Interviewer: A proline within a helix, where prolines are uncommon, is the most distinctive residue of the site on this DUF732 domain-containing protein.

The target sequence is: MRRALSAALITLALAGCSAPSQSEPQPTTTESKPAVPKVTEEQSADLLKRISPVAPKFTQEEIATNSRYVCAAILQGGSDKALVATVVKHFNRADDPIADTEAAGVVEAIRANGFCQENGAS

The starting nanobody is: EVQLVESGGGVVQPGGSLRLSCAASGSISNVSRMAWYRQAPGKQRELVALIISSGKTYSADSVKGRFTISRVNAKDTVYLQMNSLRPEDTALYYCYMLSAEGGRLYFYWGQGTLVTVSS

The two are predicted to dock like this:
Amino acid sequence: MRRALSAALITLALAGCSAPSQSEPQPTTTESKPAVPKVTEEQSADLLKRISPVAPKFTQEEIATNSRYVCAAILQGGSDKALVATVVKHFNRADDPIADTEAAGVVEAIRANGFCQENGAS
Amino acid sequence: EVQLVESGGGVVQPGGSLRLSCAASGSISNVSRMAWYRQAPGKQRELVALIISSGKTYSADSVKGRFTISRVNAKDTVYLQMNSLRPEDTALYYCYMLSAEGGRLYFYWGQGTLVTVSS
Repeated sequence: MRRALSAALITLALAGCSAPSQSEPQPTTTESKPAVPKVTEEQSADLLKRISPVAPKFTQEEIATNSRYVCAAILQGGSDKALVATVVKHFNRADDPIADTEAAGVVEAIRANGFCQENGAS
Repeated sequence: EVQLVESGGGVVQPGGSLRLSCAASGSISNVSRMAWYRQAPGKQRELVALIISSGKTYSADSVKGRFTISRVNAKDTVYLQMNSLRPEDTALYYCYMLSAEGGRLYFYWGQGTLVTVSS
């Protein structure tokens, strides 16, 4: 007597409630984090040009790596405040601190670079 | 449209001094960084010196101890004092200012002033 499930469209709920069993942990290789795009050499050089002015002590490789952390937050739908905090976490140095307004600009530099795009082939 | 205008370049003998000046043609909101870059023939543009809004400075190792960046408080004006000049300092010197406003970075470049160190 339990028709209350009405899982009509629950396609996703199926993930939640009832279906843990089968996937006997297929070691789900993907912890479902969004795929963070890799940075090509050309994109890395562009990121260096855009970001080095506010982070002159970071190498090109460090900038590309840290930009991928920020990209992960972007792809997860982070708020502007959360994105700024992520930039500050990864681009701040005690001997060259980054201001919040500069960090907001780094977020936009990463968007403008274009490597961080999953939904839009715009 | 705001432009950066450099001055103070010229020809100087090795060991000489020059002072470069750069001013914005209008107001730039929230200037967070000012810098001098240079580009020698056949080379990539490189950062020479940087000053941030707190007054902290950075200089490239090749000019450390010889070049000093400074700014005028409350104005969009930056200077580069260049002492003990060497032939390898010969380059086109560009003024740079960065504004961080409204979640965006705005970059302003000057046209460059030529510094020639020779004989």

Designer: Structures and binding changes alike come from computer prediction, with nothing measured at the bench. Numbering runs sequentially along each chain, not by an antibody scheme. The starting nanobody, our current lead, has no reliable placement on the target, so its contacts are unknown.

Interviewer: What does R33E/L105P do, in the binder's CDR1 and CDR3 loops?

Designer: It ranks worse. With a charge reversed and a backbone constrained, the placement stays uncertain, so no contact explains why.

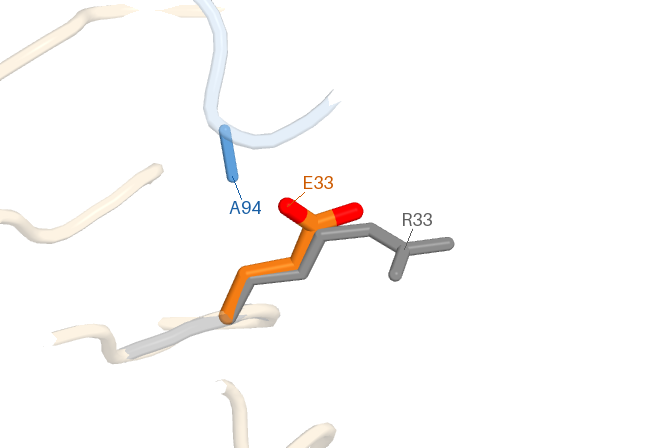
R33E near target Ala94, with the old binder laid onto the new pose, the old side chain gray, the new one orange and target residues blue. Only one of the repeated predictions is pictured each time, with dashes for its possible hydrogen bonds; only those that persist from model to model count as bonds in the text.

Interviewer: And R33F/F107Y, in the same loops?

Designer: The predicted effect is negative. An aromatic ring replaces a charge and another ring gains a hydroxyl, but no dependable interface emerges.

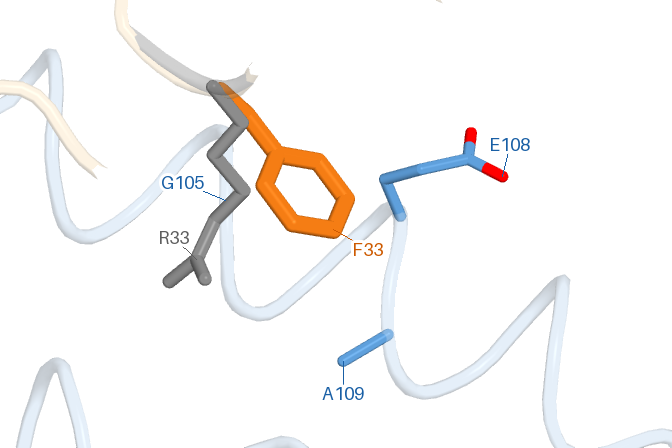
R33F near target Gly105, Glu108 and Ala109, with the old binder overlaid.

Interviewer: Y58F/L105S removes a hydroxyl in CDR2 and adds one in CDR3.

Designer: That ranks worse than the start, again without a trustworthy pose to interpret.

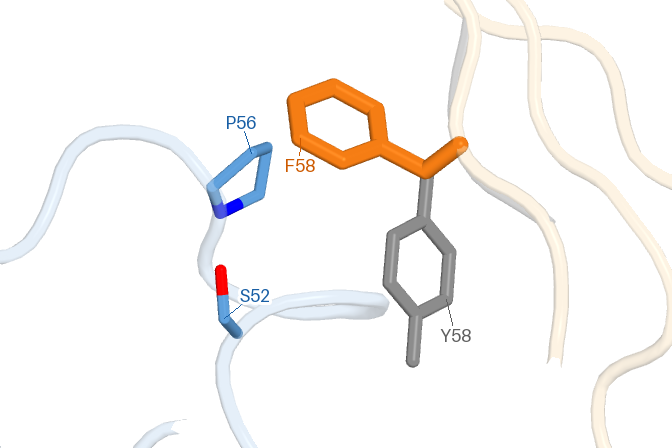
Y58F near target Ser52 and Pro56, with the old binder overlaid.

Interviewer: What about L50F/L98R/G103D/L105I, across CDR2 and CDR3?

Designer: Its predicted effect is negative. CDR3 gains two charges, but where they sit against the target is unresolved.

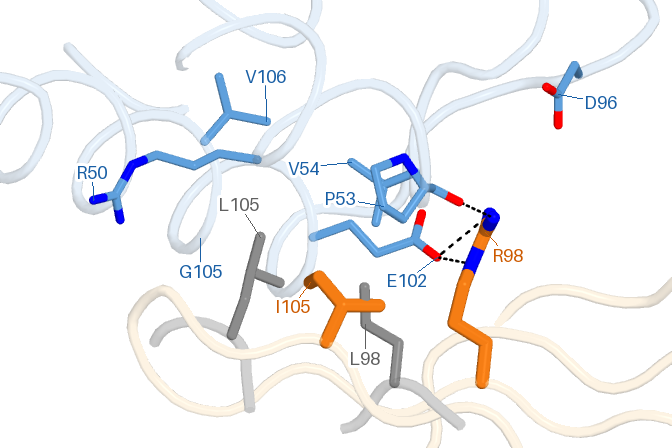
L105I/L98R with target Arg50, Pro53, Val54 and Glu102.

Interviewer: R33Q/G103L neutralizes a CDR1 charge and adds bulk in CDR3.

Designer: It ranks worse, for reasons the uncertain pose cannot reveal. The start remains the current lead.

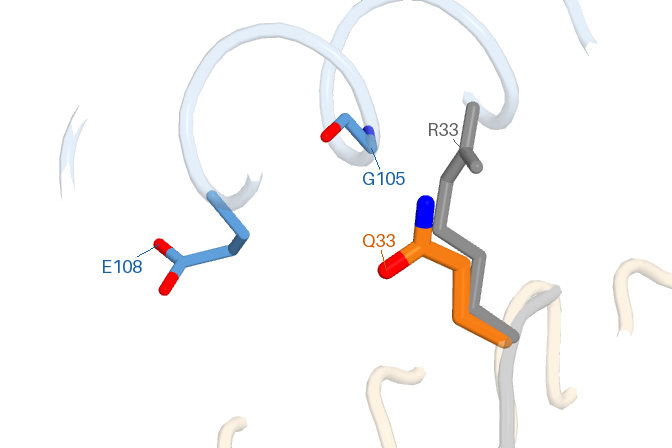
R33Q near target Gly105 and Glu108, with the old binder overlaid.

Interviewer: Y58G/R104L removes a CDR2 ring and a CDR3 charge. What happens?

Designer: It ranks far better and becomes the current lead, now with a credible pose. Binder Gly58 only grazes target Asp95, and binder Leu104 has no consistent partner. Those contacts don't explain the gain, and neither edit can take the credit alone.

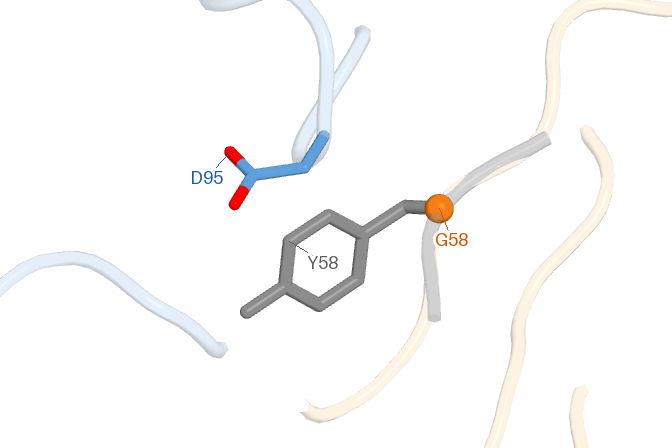
Y58G near target Asp95, with the old binder overlaid.

Interviewer: What does R33A/S59R/L98N/L105H alter in that pose?

Designer: Binder Arg33 hydrogen-bonds to the backbone of target Val54 and Pro97, lies against Val54 and Glu102, and forms a salt bridge with Glu102. In CDR2, Ser59 makes a backbone hydrogen bond with target Lys57. Binder Leu98 covers target Pro53, Val54 and Glu102, while binder Leu105 meets target Gly105. The predicted effect is strongly negative, and the pose becomes unreliable. Losing polar anchoring and hydrophobic contact together is a likely cause.

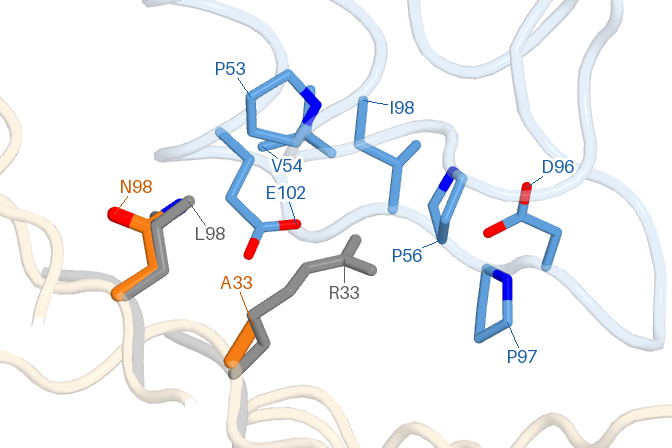
R33A/L98N laid onto the earlier pose, with target Pro53, Val54, Pro97 and Glu102.

Interviewer: And the round with S53T/G58S/S59D/L98F?

Designer: Ser53 in CDR2 brushes target Ala99, while binder Gly58, Ser59 and Leu98 have the contacts just described. The variant ranks far worse and has no dependable placement. Phenylalanine may crowd the leucine's space, though any of the edits could contribute.

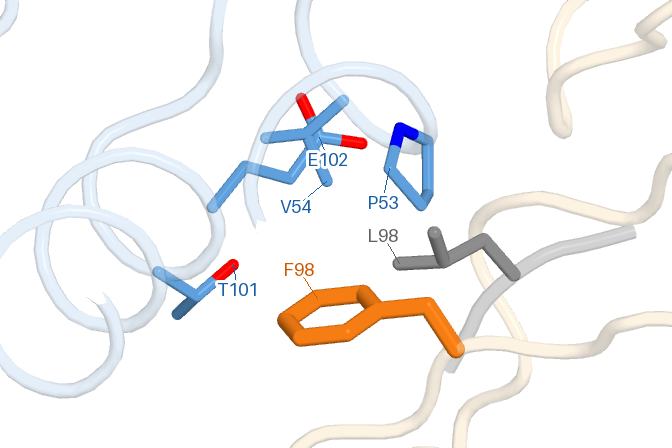
L98F with target Pro53, Val54, Thr101 and Glu102.

Interviewer: How does S53R/Y96F fare?

Designer: Beforehand, binder Ser53 grazes target Ala99, and Tyr96 in CDR3 grazes target Pro53. The predicted effect is positive, so both edits join the current lead. Binder Arg53 finds no steady partner, but Phe96 settles against target Pro53, whose nonpolar ring plausibly suits a plain aromatic face. Binder Arg33 gains a salt bridge with target Asp96, and other packing contacts come and go, so the cause isn't isolated.

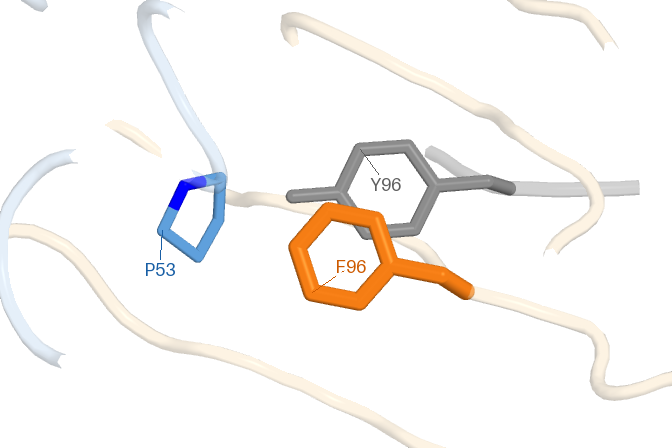
Y96F with target Pro53.

Interviewer: What about L50K/L98V/L104T/F107I?

Designer: Binder Leu50 skims target Pro56 and Asp96. In CDR3, Leu98 rests on target Pro53 and Val54, Leu104 on target Glu108, and Phe107 on target Arg50 and Pro53. This round ranks far worse. Binder Lys50 forms a salt bridge with target Asp96, but Val98 keeps only target Val54, Ile107 keeps only target Pro53, and Thr104 loses contact. The new charge pair apparently cannot repay the lost packing.

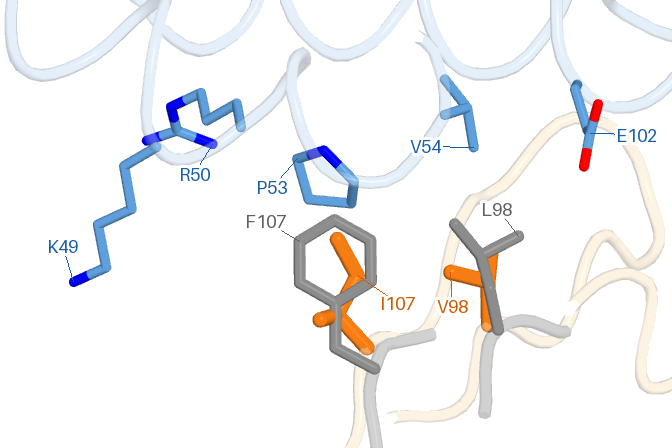
L98V/F107I with target Arg50, Pro53 and Val54.

Interviewer: I52S/S54V stays within CDR2.

Designer: Binder Ile52 leans on target Pro97, while binder Ser54 has no regular contact. The predicted effect is strongly negative. Neither replacement engages the target steadily, and binder Lys56 leaves target Asp95. In this background, the loop may lose support with nothing to compensate.

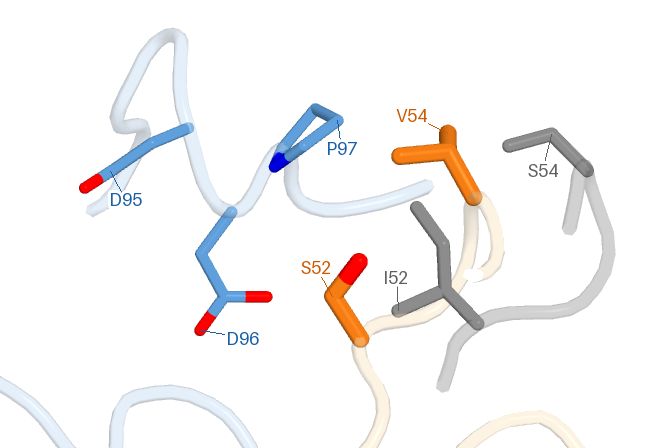
I52S/S54V with target Asp95, Asp96 and Pro97.

Interviewer: F96Y/F107Y adds a hydroxyl to each of two CDR3 rings.

Designer: Both rings sit against target Pro53, with Phe107 also reaching target Arg50. The pair ranks far worse. Binder Tyr96 hydrogen-bonds to the target's Pro53 backbone, while binder Tyr107 keeps Pro53 but loses Arg50. Stripping water from the hydroxyl at 96 may cost more than its bond returns, though this round cannot separate the edits.

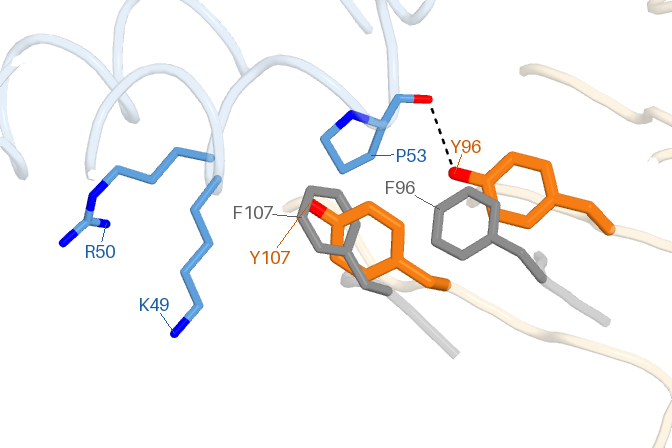
F96Y/F107Y with target Lys49, Arg50 and Pro53.

Interviewer: What comes of K56H/G103I?

Designer: Lys56 in CDR2 lies along target Asp95 and Pro97, and binder Gly103 lightly meets target Ala104, Gly105 and Glu108. The predicted effect is negative. Binder His56 keeps both partners and hydrogen-bonds to the Asp95 backbone, and binder Ile103 reaches target Glu108, but binder Arg33 loses its packing against target Glu102. Removing a positive charge beside an acidic loop may outweigh the additions.

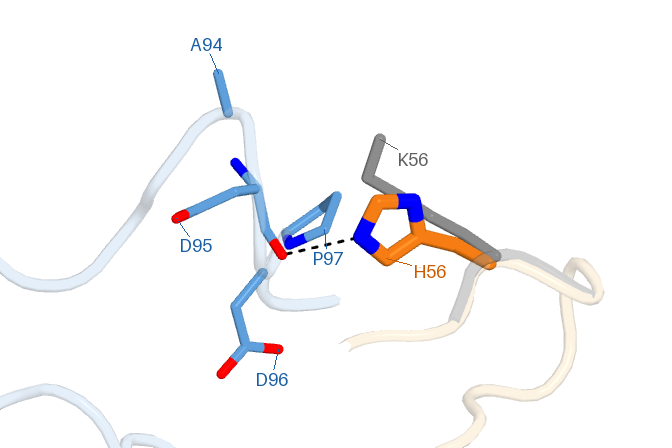
K56H with target Asp95, Asp96 and Pro97.

Interviewer: And R33I/L50R/L104Y/F107W?

Designer: This replaces binder Arg33, with its backbone bonds and salt bridges, and the residues meeting target Pro56, Asp96, Glu108, Arg50 and Pro53. It ranks far worse, leaving no reliable pose. An arginine at binder position 50 seemingly cannot stand in for Arg33, at least alongside these bulkier rings.

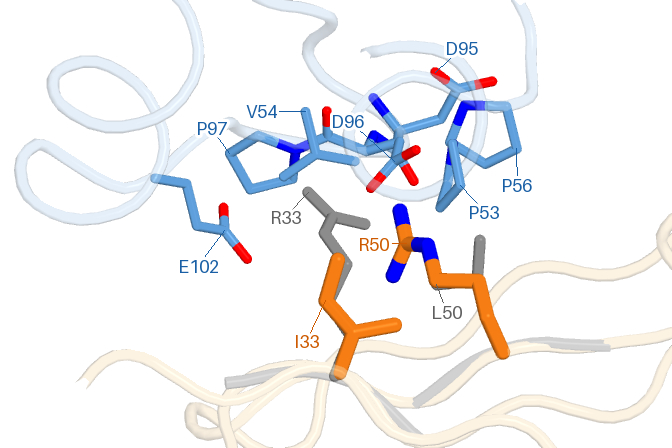
R33I/L50R laid onto the earlier pose, with target Val54, Asp96, Pro97 and Glu102.

Interviewer: How about R33N/S59K/G103D/L105G?

Designer: Besides Arg33's network and Gly103's light contacts, this involves binder Ser59, now grazing target Lys57, and binder Leu105, against target Val54, Glu102 and Gly105. A large negative effect is predicted, and the placement turns uncertain. Short, neutral asparagine probably cannot span the target's acids, and the new aspartate may repel target Glu108.

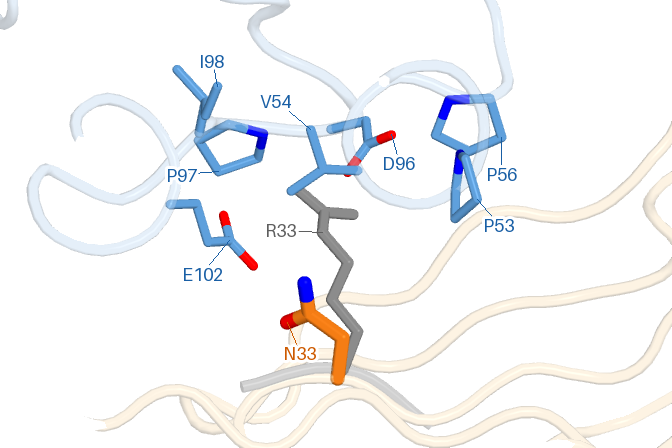
R33N laid onto the earlier pose, with target Val54, Asp96, Pro97 and Glu102.

Interviewer: What does K56W/G103W/L105N/F107E do?

Designer: Binder Lys56 meets target Asp95 and Pro97, while the CDR3 residues face the target's helices, including Arg50, Pro53, Val54 and Gly105. The design ranks far worse and cannot be placed reliably. Added tryptophan bulk and polar replacements for hydrophobic residues are both plausible causes.

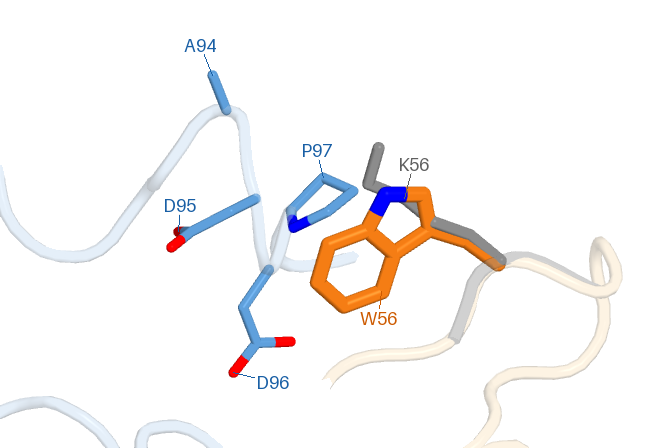
K56W laid onto the earlier pose, with target Asp95, Asp96 and Pro97.

Interviewer: And I52S/S54V/G58Y/F107Y?

Designer: Binder Ile52 contacts target Pro97, binder Phe107 contacts target Arg50 and Pro53, and binder Ser54 and Gly58 have no steady partners. It ranks better, and all four edits enter the current lead. The restored binder Tyr58 lies against target Pro56 and Lys57, while Tyr107 rests on target Arg50 and hydrogen-bonds to its backbone. Binder Ser52 grazes target Asp96, and binder Val54 stays unengaged.

Both I52S/S54V and F107Y appear in earlier designs that rank worse, so context matters. Tyr58 may give CDR2 another foothold, but no round isolates that.

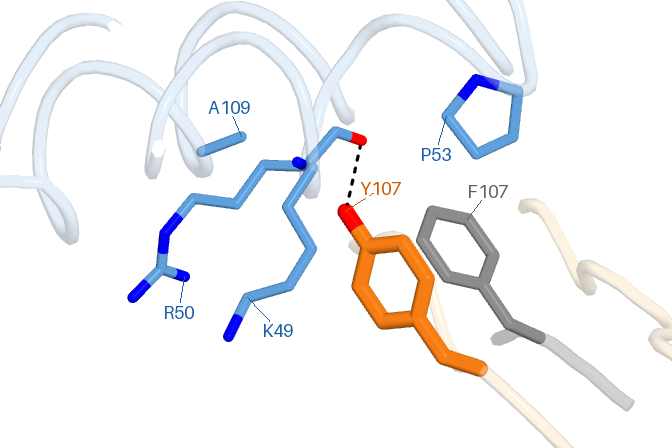
F107Y with target Lys49, Arg50, Pro53 and Ala109.

Interviewer: What happens with V54S/F96Y?

Designer: Binder Val54 has no lasting contact, and Phe96 sits against target Pro53. The predicted effect is negative. Binder Tyr96 still meets that proline, but Arg33 loses its hydrogen bond to target Pro97. The hydroxyl may shift the fit, consistent with the other rounds at 96, although that position never changes alone.

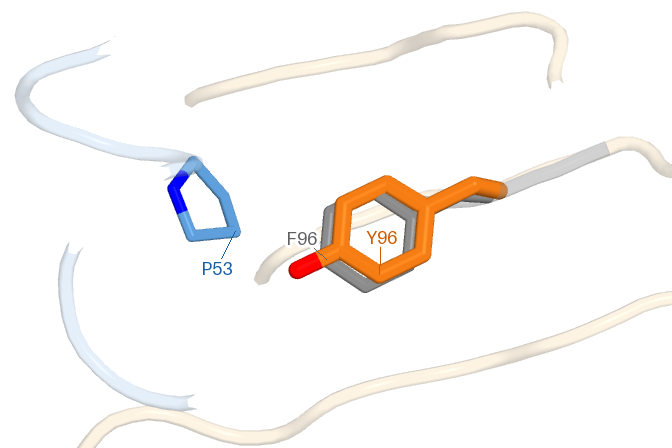
F96Y with target Pro53.

Interviewer: Which design comes out best overall?

Designer: The one carrying I52S/S53R/S54V/Y96F/R104L/F107Y. It ranks far better than the start, and its interface is predicted with confidence.

Its sequence is: EVQLVESGGGVVQPGGSLRLSCAASGSISNVSRMAWYRQAPGKQRELVALISRVGKTYSADSVKGRFTISRVNAKDTVYLQMNSLRPEDTALYYCFMLSAEGGLLYYYWGQGTLVTVSS

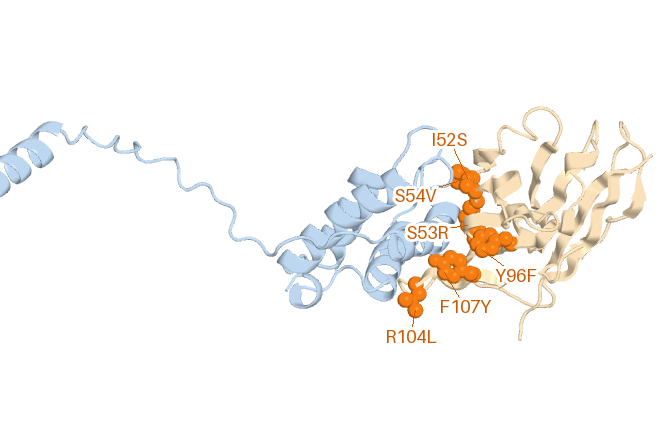
The whole final complex, with the target pale blue, the binder pale orange and side chains that differ from the start as orange spheres.

Interviewer: So what does this target want from a binder?

Designer: The predictions favor arginine at binder position 33, long enough to pair with target Asp96 and Glu102 while bonding to the backbone of target Val54 and Pro97. Beside it, binder Ser32 hydrogen-bonds to target Glu102.

Around target Pro53, they favor nonpolar side chains: binder Leu50, Phe96 and Leu98, the last also covering target Val54. Binder Ala100, Leu104 and Leu105 extend the contact along the target helix from Thr101 to Glu108. In the final combination, binder Tyr58 suits target Pro56 and Lys57, and binder Tyr107 suits target Arg50.

They disfavor designs that replace Arg33, put a hydroxyl on Phe96, or make the CDR3 leucines smaller or polar, and an extra hydrogen bond or salt bridge does not assure a better rank. Since every round combines edits, these are preferences in context, and actual binding remains unknown.